# Reading a nanobody interface with XisI

The starting design is a nanobody modelled against XisI, a protein from Cyanobacteriota.

Target: MDSLDNYYEVIKSILVEYAKLPYAHGKLERKLVIGEDRRNYVLLTVGELKGKRVHSCIVHLEVVGDKIWIHEDGLEDGITDDLLRAGIPQNKIVLGFYLPHIRRYTEFAVN

Starting nanobody: QVQLQESGGGLVQAGGSLRLSCAASGNIEYISYMGWYRQAPGKEREFVAAISRYKFAAYADSVKGRFTISRDNAKNTVYLQMNSLKPEDTAVYYCASETDDYWGQGTQVTVSS

Computed backbone of the complex, before any changes:
Amino acid sequence: MDSLDNYYEVIKSILVEYAKLPYAHGKLERKLVIGEDRRNYVLLTVGELKGKRVHSCIVHLEVVGDKIWIHEDGLEDGITDDLLRAGIPQNKIVLGFYLPHIRRYTEFAVN
Amino acid sequence: QVQLQESGGGLVQAGGSLRLSCAASGNIEYISYMGWYRQAPGKEREFVAAISRYKFAAYADSVKGRFTISRDNAKNTVYLQMNSLKPEDTAVYYCASETDDYWGQGTQVTVSS
């Protein structure tokens, strides 16, 4: 299986499960958006809370080369453990929300 | 538009502990991470630790295992717990965000041998 195809199956499987989780308030829901090229994966919160429109990104993953970049990870426990449990090696994950000089002090890839 | 205020520095004996705090105010919803840097006299500023708004922590090798960074998102405050302090930890400690425009004034940490 090509790495892009493997990443697609892993990321989709993880994010679909998060998208199924209920909110305490029934006017919020999660939407999973997958790019046609299978490189960008966005999990959104959409709806209404306390009379205000809600539209926010919970998770944004991007496959760049042979690595998974995490641009946004608003999950309470993070998505990195889910990726590791699914067999994605630490050296194939990049914490994109850090600047490069900080990434070298993590267990993940710099780029 | 972001203000960072450090506190908690002081004089401590080698082997002792200190806890630094950095309170952030202003337009802080756009800050992805906050961190600590330090500068000893005659040396370049160096990275100490950072924690993202998603609570991912990173540490310089020289402090890993002795320092713990944490954050309270409700208070917009980041803490640096410094244990097993050594004389080489003596420095002015600065809180900073990912944007280079916002730095605190620094807090002095002095570790006596």

Numbering runs sequentially along each chain, not by an antibody scheme. All structures and binding effects here are computed rather than measured.

The binder's CDR2 lies across target E72–G74, F97 and Y98, with its R53 forming a salt bridge to E72. Y33 in CDR1 rests against target Y98, L99 and I102. From the framework, Y37 hydrogen-bonds to target H101, and F47 covers I102 and Y105. Mutations are all in the binder, and each mutant is made from, and compared with, the best design so far.

## 1. I51P and A58S

In CDR2, I51 grazes target Y98 and A58 packs against Y105. What do I51P and A58S do?

Prediction: Binding is much weaker in the model, which finds no reliable pose. Proline may distort the backbone, or serine may suit the aromatic contact poorly; their effects cannot be separated.

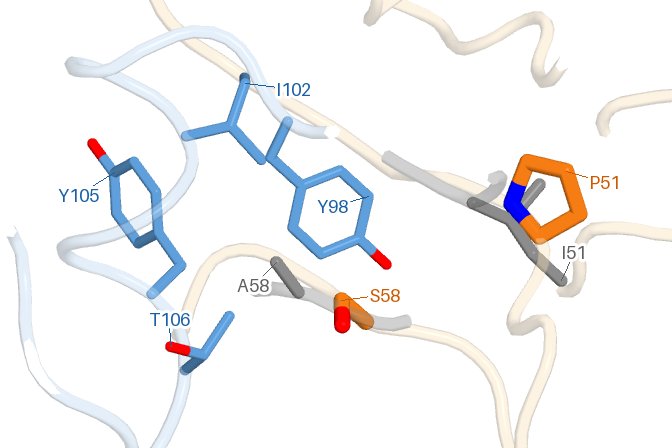
I51P and A58S near target Y98, I102 and Y105, with old side chains gray, new ones orange and target residues blue. Throughout, dashed lines are the polar contacts of just the one model drawn; some don't hold up in repeat predictions, and the text doesn't count them.

## 2. S52E

S52 in CDR2 touches target F97 and Y98 and makes a backbone hydrogen bond to Y98. How does S52E fare?

Prediction: The mutation is predicted to be neutral and is not kept. Glutamate still touches both rings, but the backbone bond disappears, as do binder Y54's contacts with target E72 and F97. Why these losses cost so little is unclear.

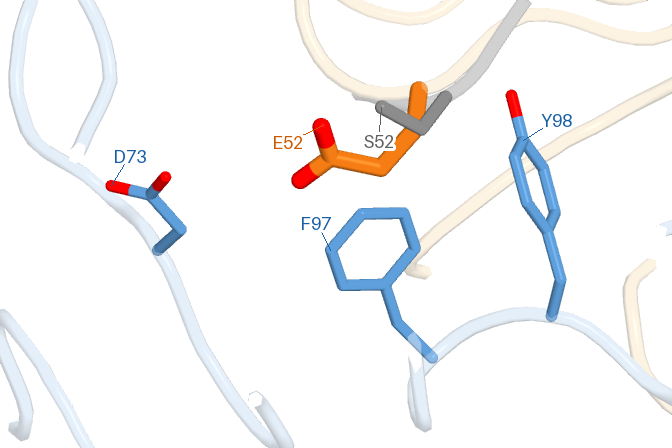
S52E beside target D73, F97 and Y98.

## 3. S52V and A58W

S52 lies against target F97 and Y98, and A58 against Y105. What follows from S52V with A58W?

Prediction: The pair is predicted to be strongly deleterious, leaving no dependable pose. Tryptophan may be too bulky here, though valine could also be responsible.

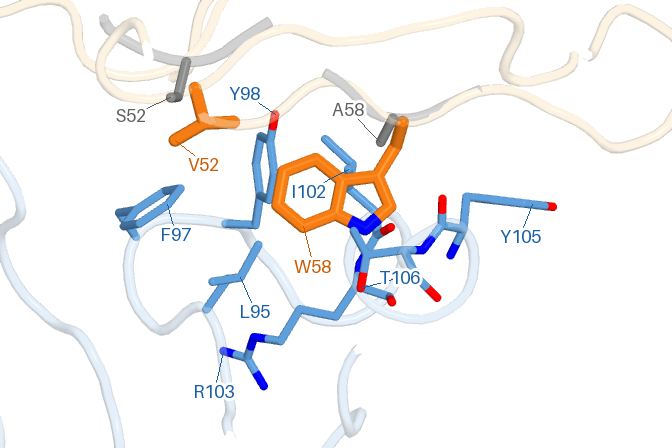
S52V and A58W, overlaid on the earlier pose, near target F97, Y98 and Y105.

## 4. R53N and F56L

R53 pairs with target E72, while F56, also in CDR2, contacts T80 and F97 and bonds to Y98 through its backbone. What about R53N with F56L?

Prediction: Predicted binding is stronger, and both mutations are carried forward. N53 has no stable contact; L56 keeps the backbone bond and meets target L95. A better leucine fit might outweigh the lost salt bridge, but neither mutation is tested alone.

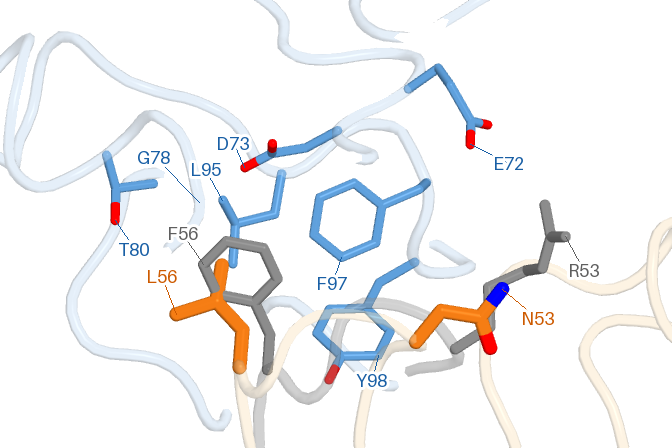
R53N and F56L near target E72, T80, L95, F97 and Y98.

## 5. Y54Q

Y54 in CDR2 now rests on target D73 and G74. How does Y54Q compare?

Prediction: It is predicted to strengthen binding and is retained. Glutamine hydrogen-bonds to the backbone of target D73 and L75 and packs against D73 and G78. A flexible amide probably suits this loop's exposed backbone better than a ring does.

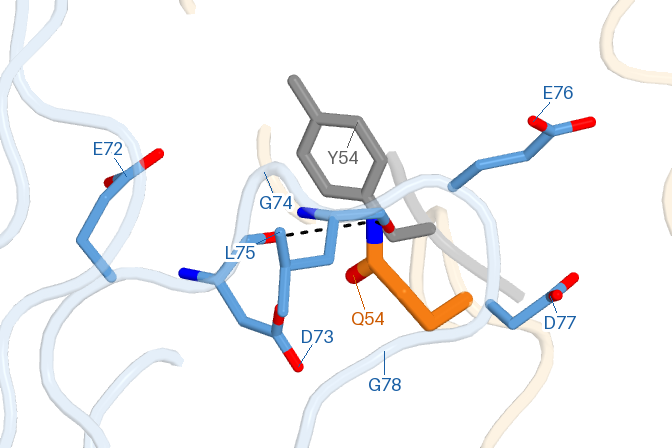
Y54Q beside target D73, G74, L75 and G78.

## 6. S32N, Y33T and S52R

S32 in CDR1 touches target F97, Y33 covers F97, Y98 and I102, and S52 contacts F97 and Y98. What do S32N, Y33T and S52R do together?

Prediction: Predicted binding is far weaker. R52 gains a salt bridge to target E72, and binder N53 takes over loop contacts from Q54. However, N32 only brushes target E72 and T33 retains just Y98, so lost hydrophobic packing may outweigh the polar gains.

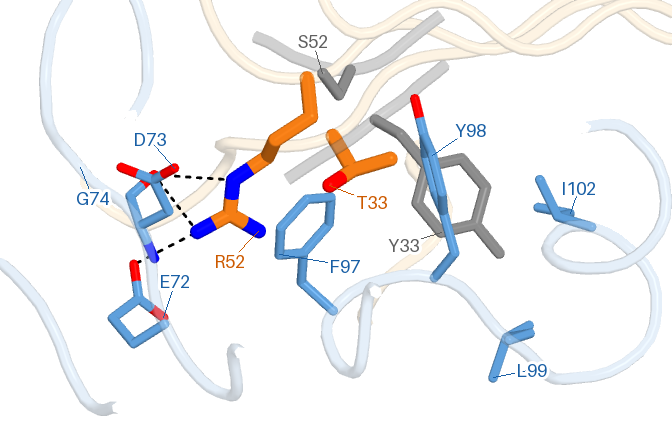
Y33T and S52R near target E72, D73, F97, Y98 and I102.

## 7. A57M and A58I

A57 in CDR2 lightly touches target Y98 and T106, and A58 sits against Y105. What is the effect of A57M with A58I?

Prediction: They are predicted to weaken binding greatly, and no trustworthy pose emerges. Crowding is plausible, although every change at position 58 has come with another mutation.

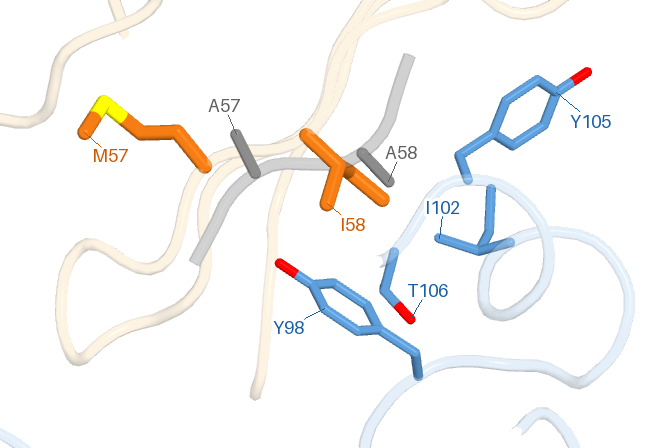
A57M and A58I near target Y98, Y105 and T106.

## 8. S52Y, N53R and K55R

S52 contacts target F97 and Y98, while N53 and K55 in CDR2 have no lasting partners. How do S52Y, N53R and K55R fare?

Prediction: The combination is predicted to be beneficial and becomes the best design so far. Y52 packs against target D73, F97 and Y98 and hydrogen-bonds to E72 and the D73 backbone. R53 regains its salt bridge to target E72, while R55 forms one with D73 and bonds to the D73 and L75 backbone. Binder Q54 gives up its contacts with target D73 and G78. Matching positive charges to this acidic loop probably helps, though the credit is shared.

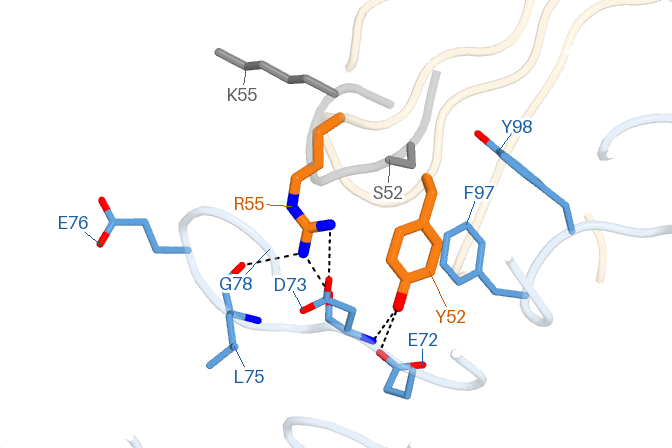
S52Y and K55R near target E72, D73, L75, F97 and Y98.

## 9. R53Q and R55N

R53 and R55 form salt bridges with target E72 and D73, respectively. What happens with R53Q and R55N?

Prediction: Predicted binding is weaker. Both amides merely skim the acidic loop, probably because they lack arginine's charge and reach.

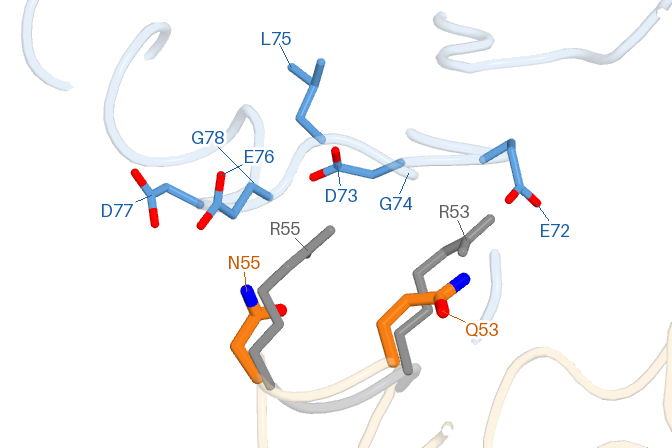
R53Q and R55N beside target E72–G78.

## 10. L56I

L56 packs against target F97, and its backbone bonds to Y98. What does L56I do?

Prediction: It is predicted to weaken binding. Both contacts persist and binder R55 adds one with target D77, so the contacts do not explain the decline. Isoleucine's branch near the backbone may fit less comfortably.

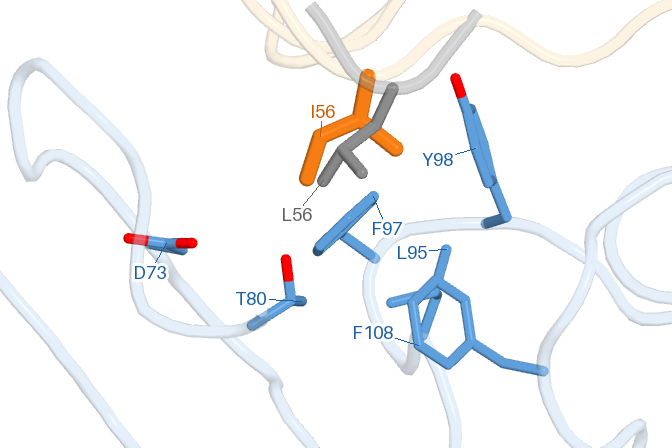
L56I near target T80, L95, F97 and Y98.

## 11. Y33K and R53K

Y33 covers target F97, Y98 and I102, while R53 pairs with E72 and bonds to the D73 backbone. How do Y33K and R53K compare?

Prediction: Modelled binding is weaker. K33 bonds to the target F97 backbone but loses I102; K53 keeps the salt bridge but loses the D73 bond. Lysine may be an incomplete substitute for either the ring or arginine's branched hydrogen-bonding tip.

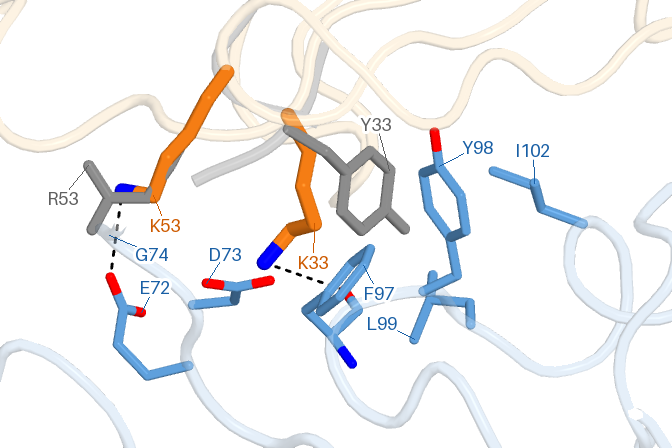
Y33K and R53K near target E72, D73, F97, Y98 and I102.

## 12. A50T

A50 in CDR2 nestles against target Y98 and I102. What follows from A50T?

Prediction: The mutation is predicted to be deleterious. Threonine touches the same residues, leaving the cause uncertain, but its bulk or hydroxyl may suit this hydrophobic spot poorly.

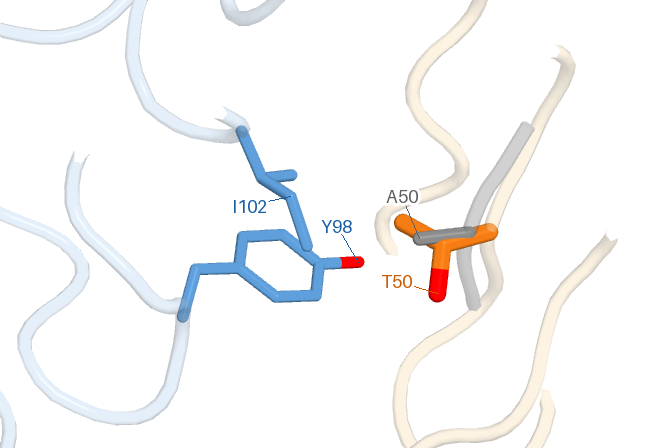
A50T beside target Y98 and I102.

## 13. Y52P

Y52 links target E72 and D73 with F97 and Y98. What is the effect of Y52P?

Prediction: Predicted binding weakens. Proline still touches both rings but loses tyrosine's hydrogen bonds, and binder R53 and R55 lose theirs to the target D73 backbone. Despite new contacts from binder A50 and Q54, this suggests that Y52 helps organize its neighbors.

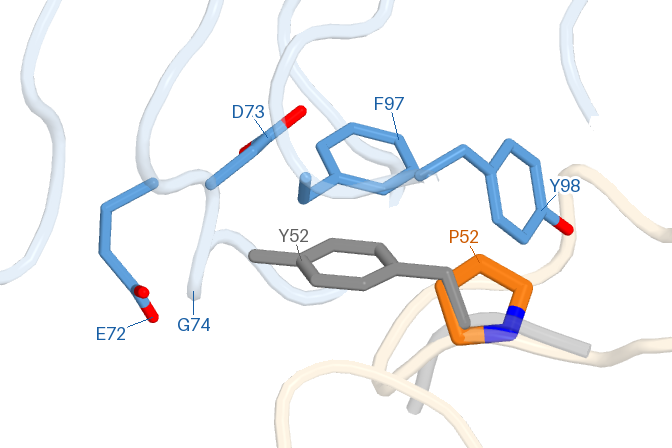
Y52P near target E72, D73, F97 and Y98.

## 14. R53G, R55K and L56N

R53 and R55 pair with target E72 and D73, and L56 contacts F97 and Y98. What do R53G, R55K and L56N do?

Prediction: They are predicted to weaken binding. G53 scarcely reaches target D73, and K55 only packs against D77. N56 adds a hydrogen bond to target D73, apparently too little to replace the salt bridges.

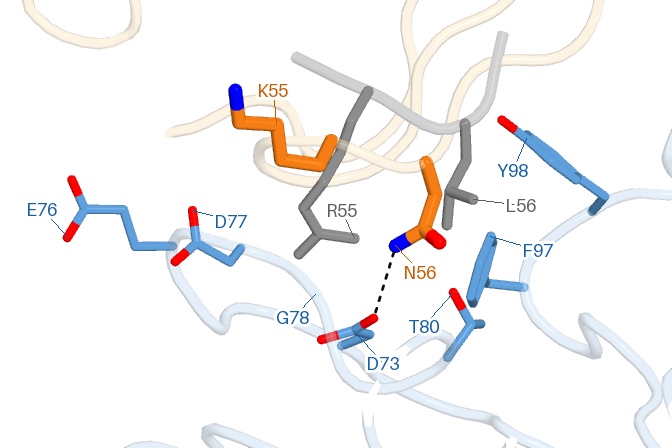
R55K and L56N near target D73, D77, F97 and Y98.

## 15. Y33V, Y52F and L56Q

Y33, Y52 and L56 all contact target F97 and Y98; Y33 also reaches I102, and Y52 bonds to E72 and D73. How do Y33V, Y52F and L56Q fare?

Prediction: The set is predicted to be deleterious. V33 retains only target Y98, and F52, lacking a hydroxyl, loses the bonds to E72 and D73. Either loss could matter, while Q56 keeps leucine's contacts and adds target L95.

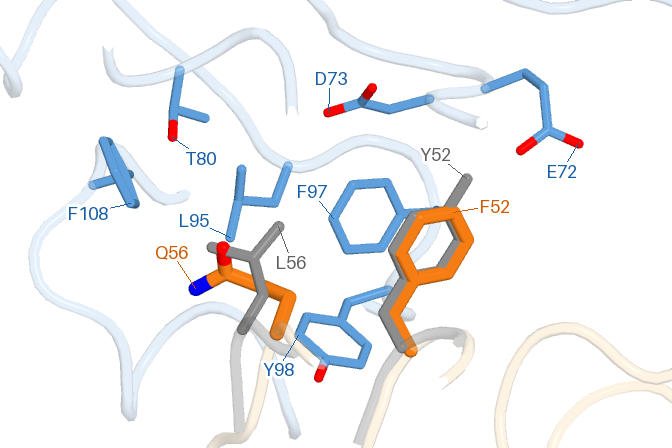
Y52F and L56Q near target E72, D73, L95, F97 and Y98.

## 16. Y52L and R55I

Y52 and R55 both hydrogen-bond to the target D73 backbone, and R55 also pairs with its charge. What about Y52L with R55I?

Prediction: Predicted binding is weaker. L52 keeps only its packing against target F97 and backbone bond to Y98, and I55 hardly meets the target. Their hydrocarbon side chains cannot hydrogen-bond to the acidic loop, which likely explains the drop.

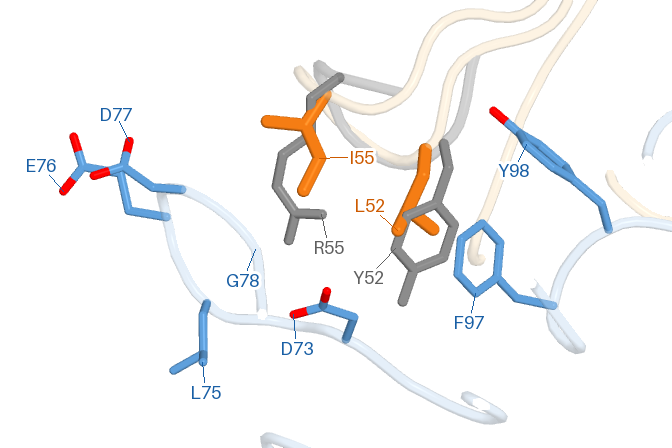
Y52L and R55I near target D73, L75, F97 and Y98.

## 17. T99N and D100E

Binder T99 and D100, in CDR3, make no consistent target contact. What do T99N and D100E do?

Prediction: They are predicted to strengthen binding and are kept. N99 just brushes target L99, while E100 packs against L99 and hydrogen-bonds to H101. Binder L56 also gains target T80 and L95. Glutamate's extra reach is a plausible cause, though it is not tested alone.

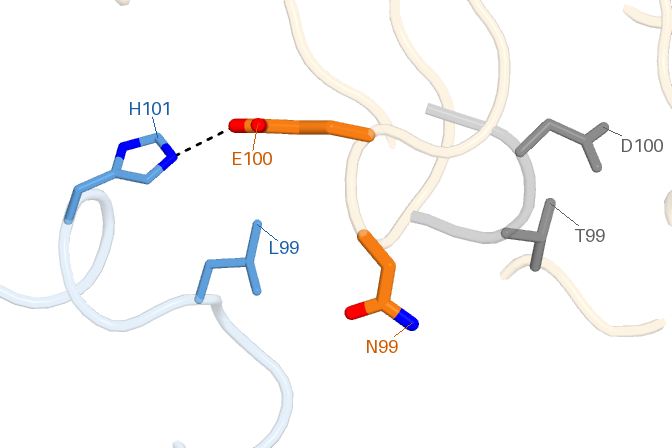
T99N and D100E near target L99 and H101, with the earlier binder overlaid on the new pose.

## What the predictions favor against XisI

Mutant 17 is the best design overall, with a confidently modelled interface and much stronger predicted binding than the start. It carries S52Y, Y54Q, K55R, F56L, T99N and D100E, with position 53 back to arginine.

Final nanobody: QVQLQESGGGLVQAGGSLRLSCAASGNIEYISYMGWYRQAPGKEREFVAAIYRQRLAAYADSVKGRFTISRDNAKNTVYLQMNSLKPEDTAVYYCASENEDYWGQGTQVTVSS

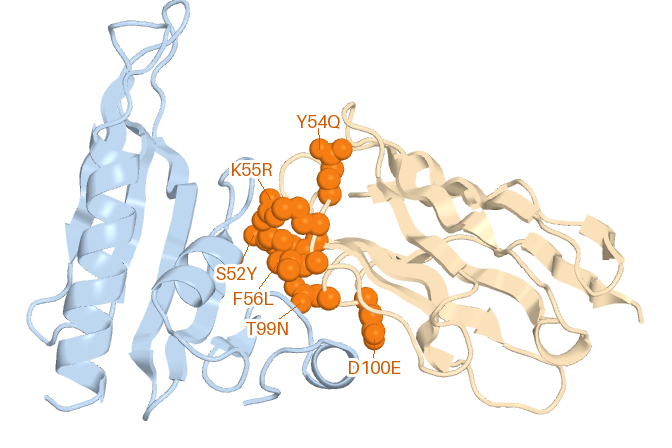
The final complex, with the target pale blue, the binder pale orange and side chains that differ from the start as orange spheres.

At the target's acidic E72–G78 stretch, the predictions favor arginines at binder positions 53 and 55, which supply both charge and backbone hydrogen bonds. Tyrosine at binder position 52 joins that stretch to target F97 and Y98. Glutamine is preferred to tyrosine at position 54, although its direct contacts fade once the arginines arrive.

The target's hydrophobic surface around F97, Y98, I102 and Y105 is served by the binder's aromatic Y33 and F47, small A50 and A58, and L56. Binder Y37 and E100 provide hydrogen bonds to target H101.

The predictions disfavor threonine at binder position 50, proline at 52 and isoleucine at 56. Replacing Y33, replacing the arginines once Y52 is present, or altering A58 also looks risky, although that evidence comes only from combined mutations.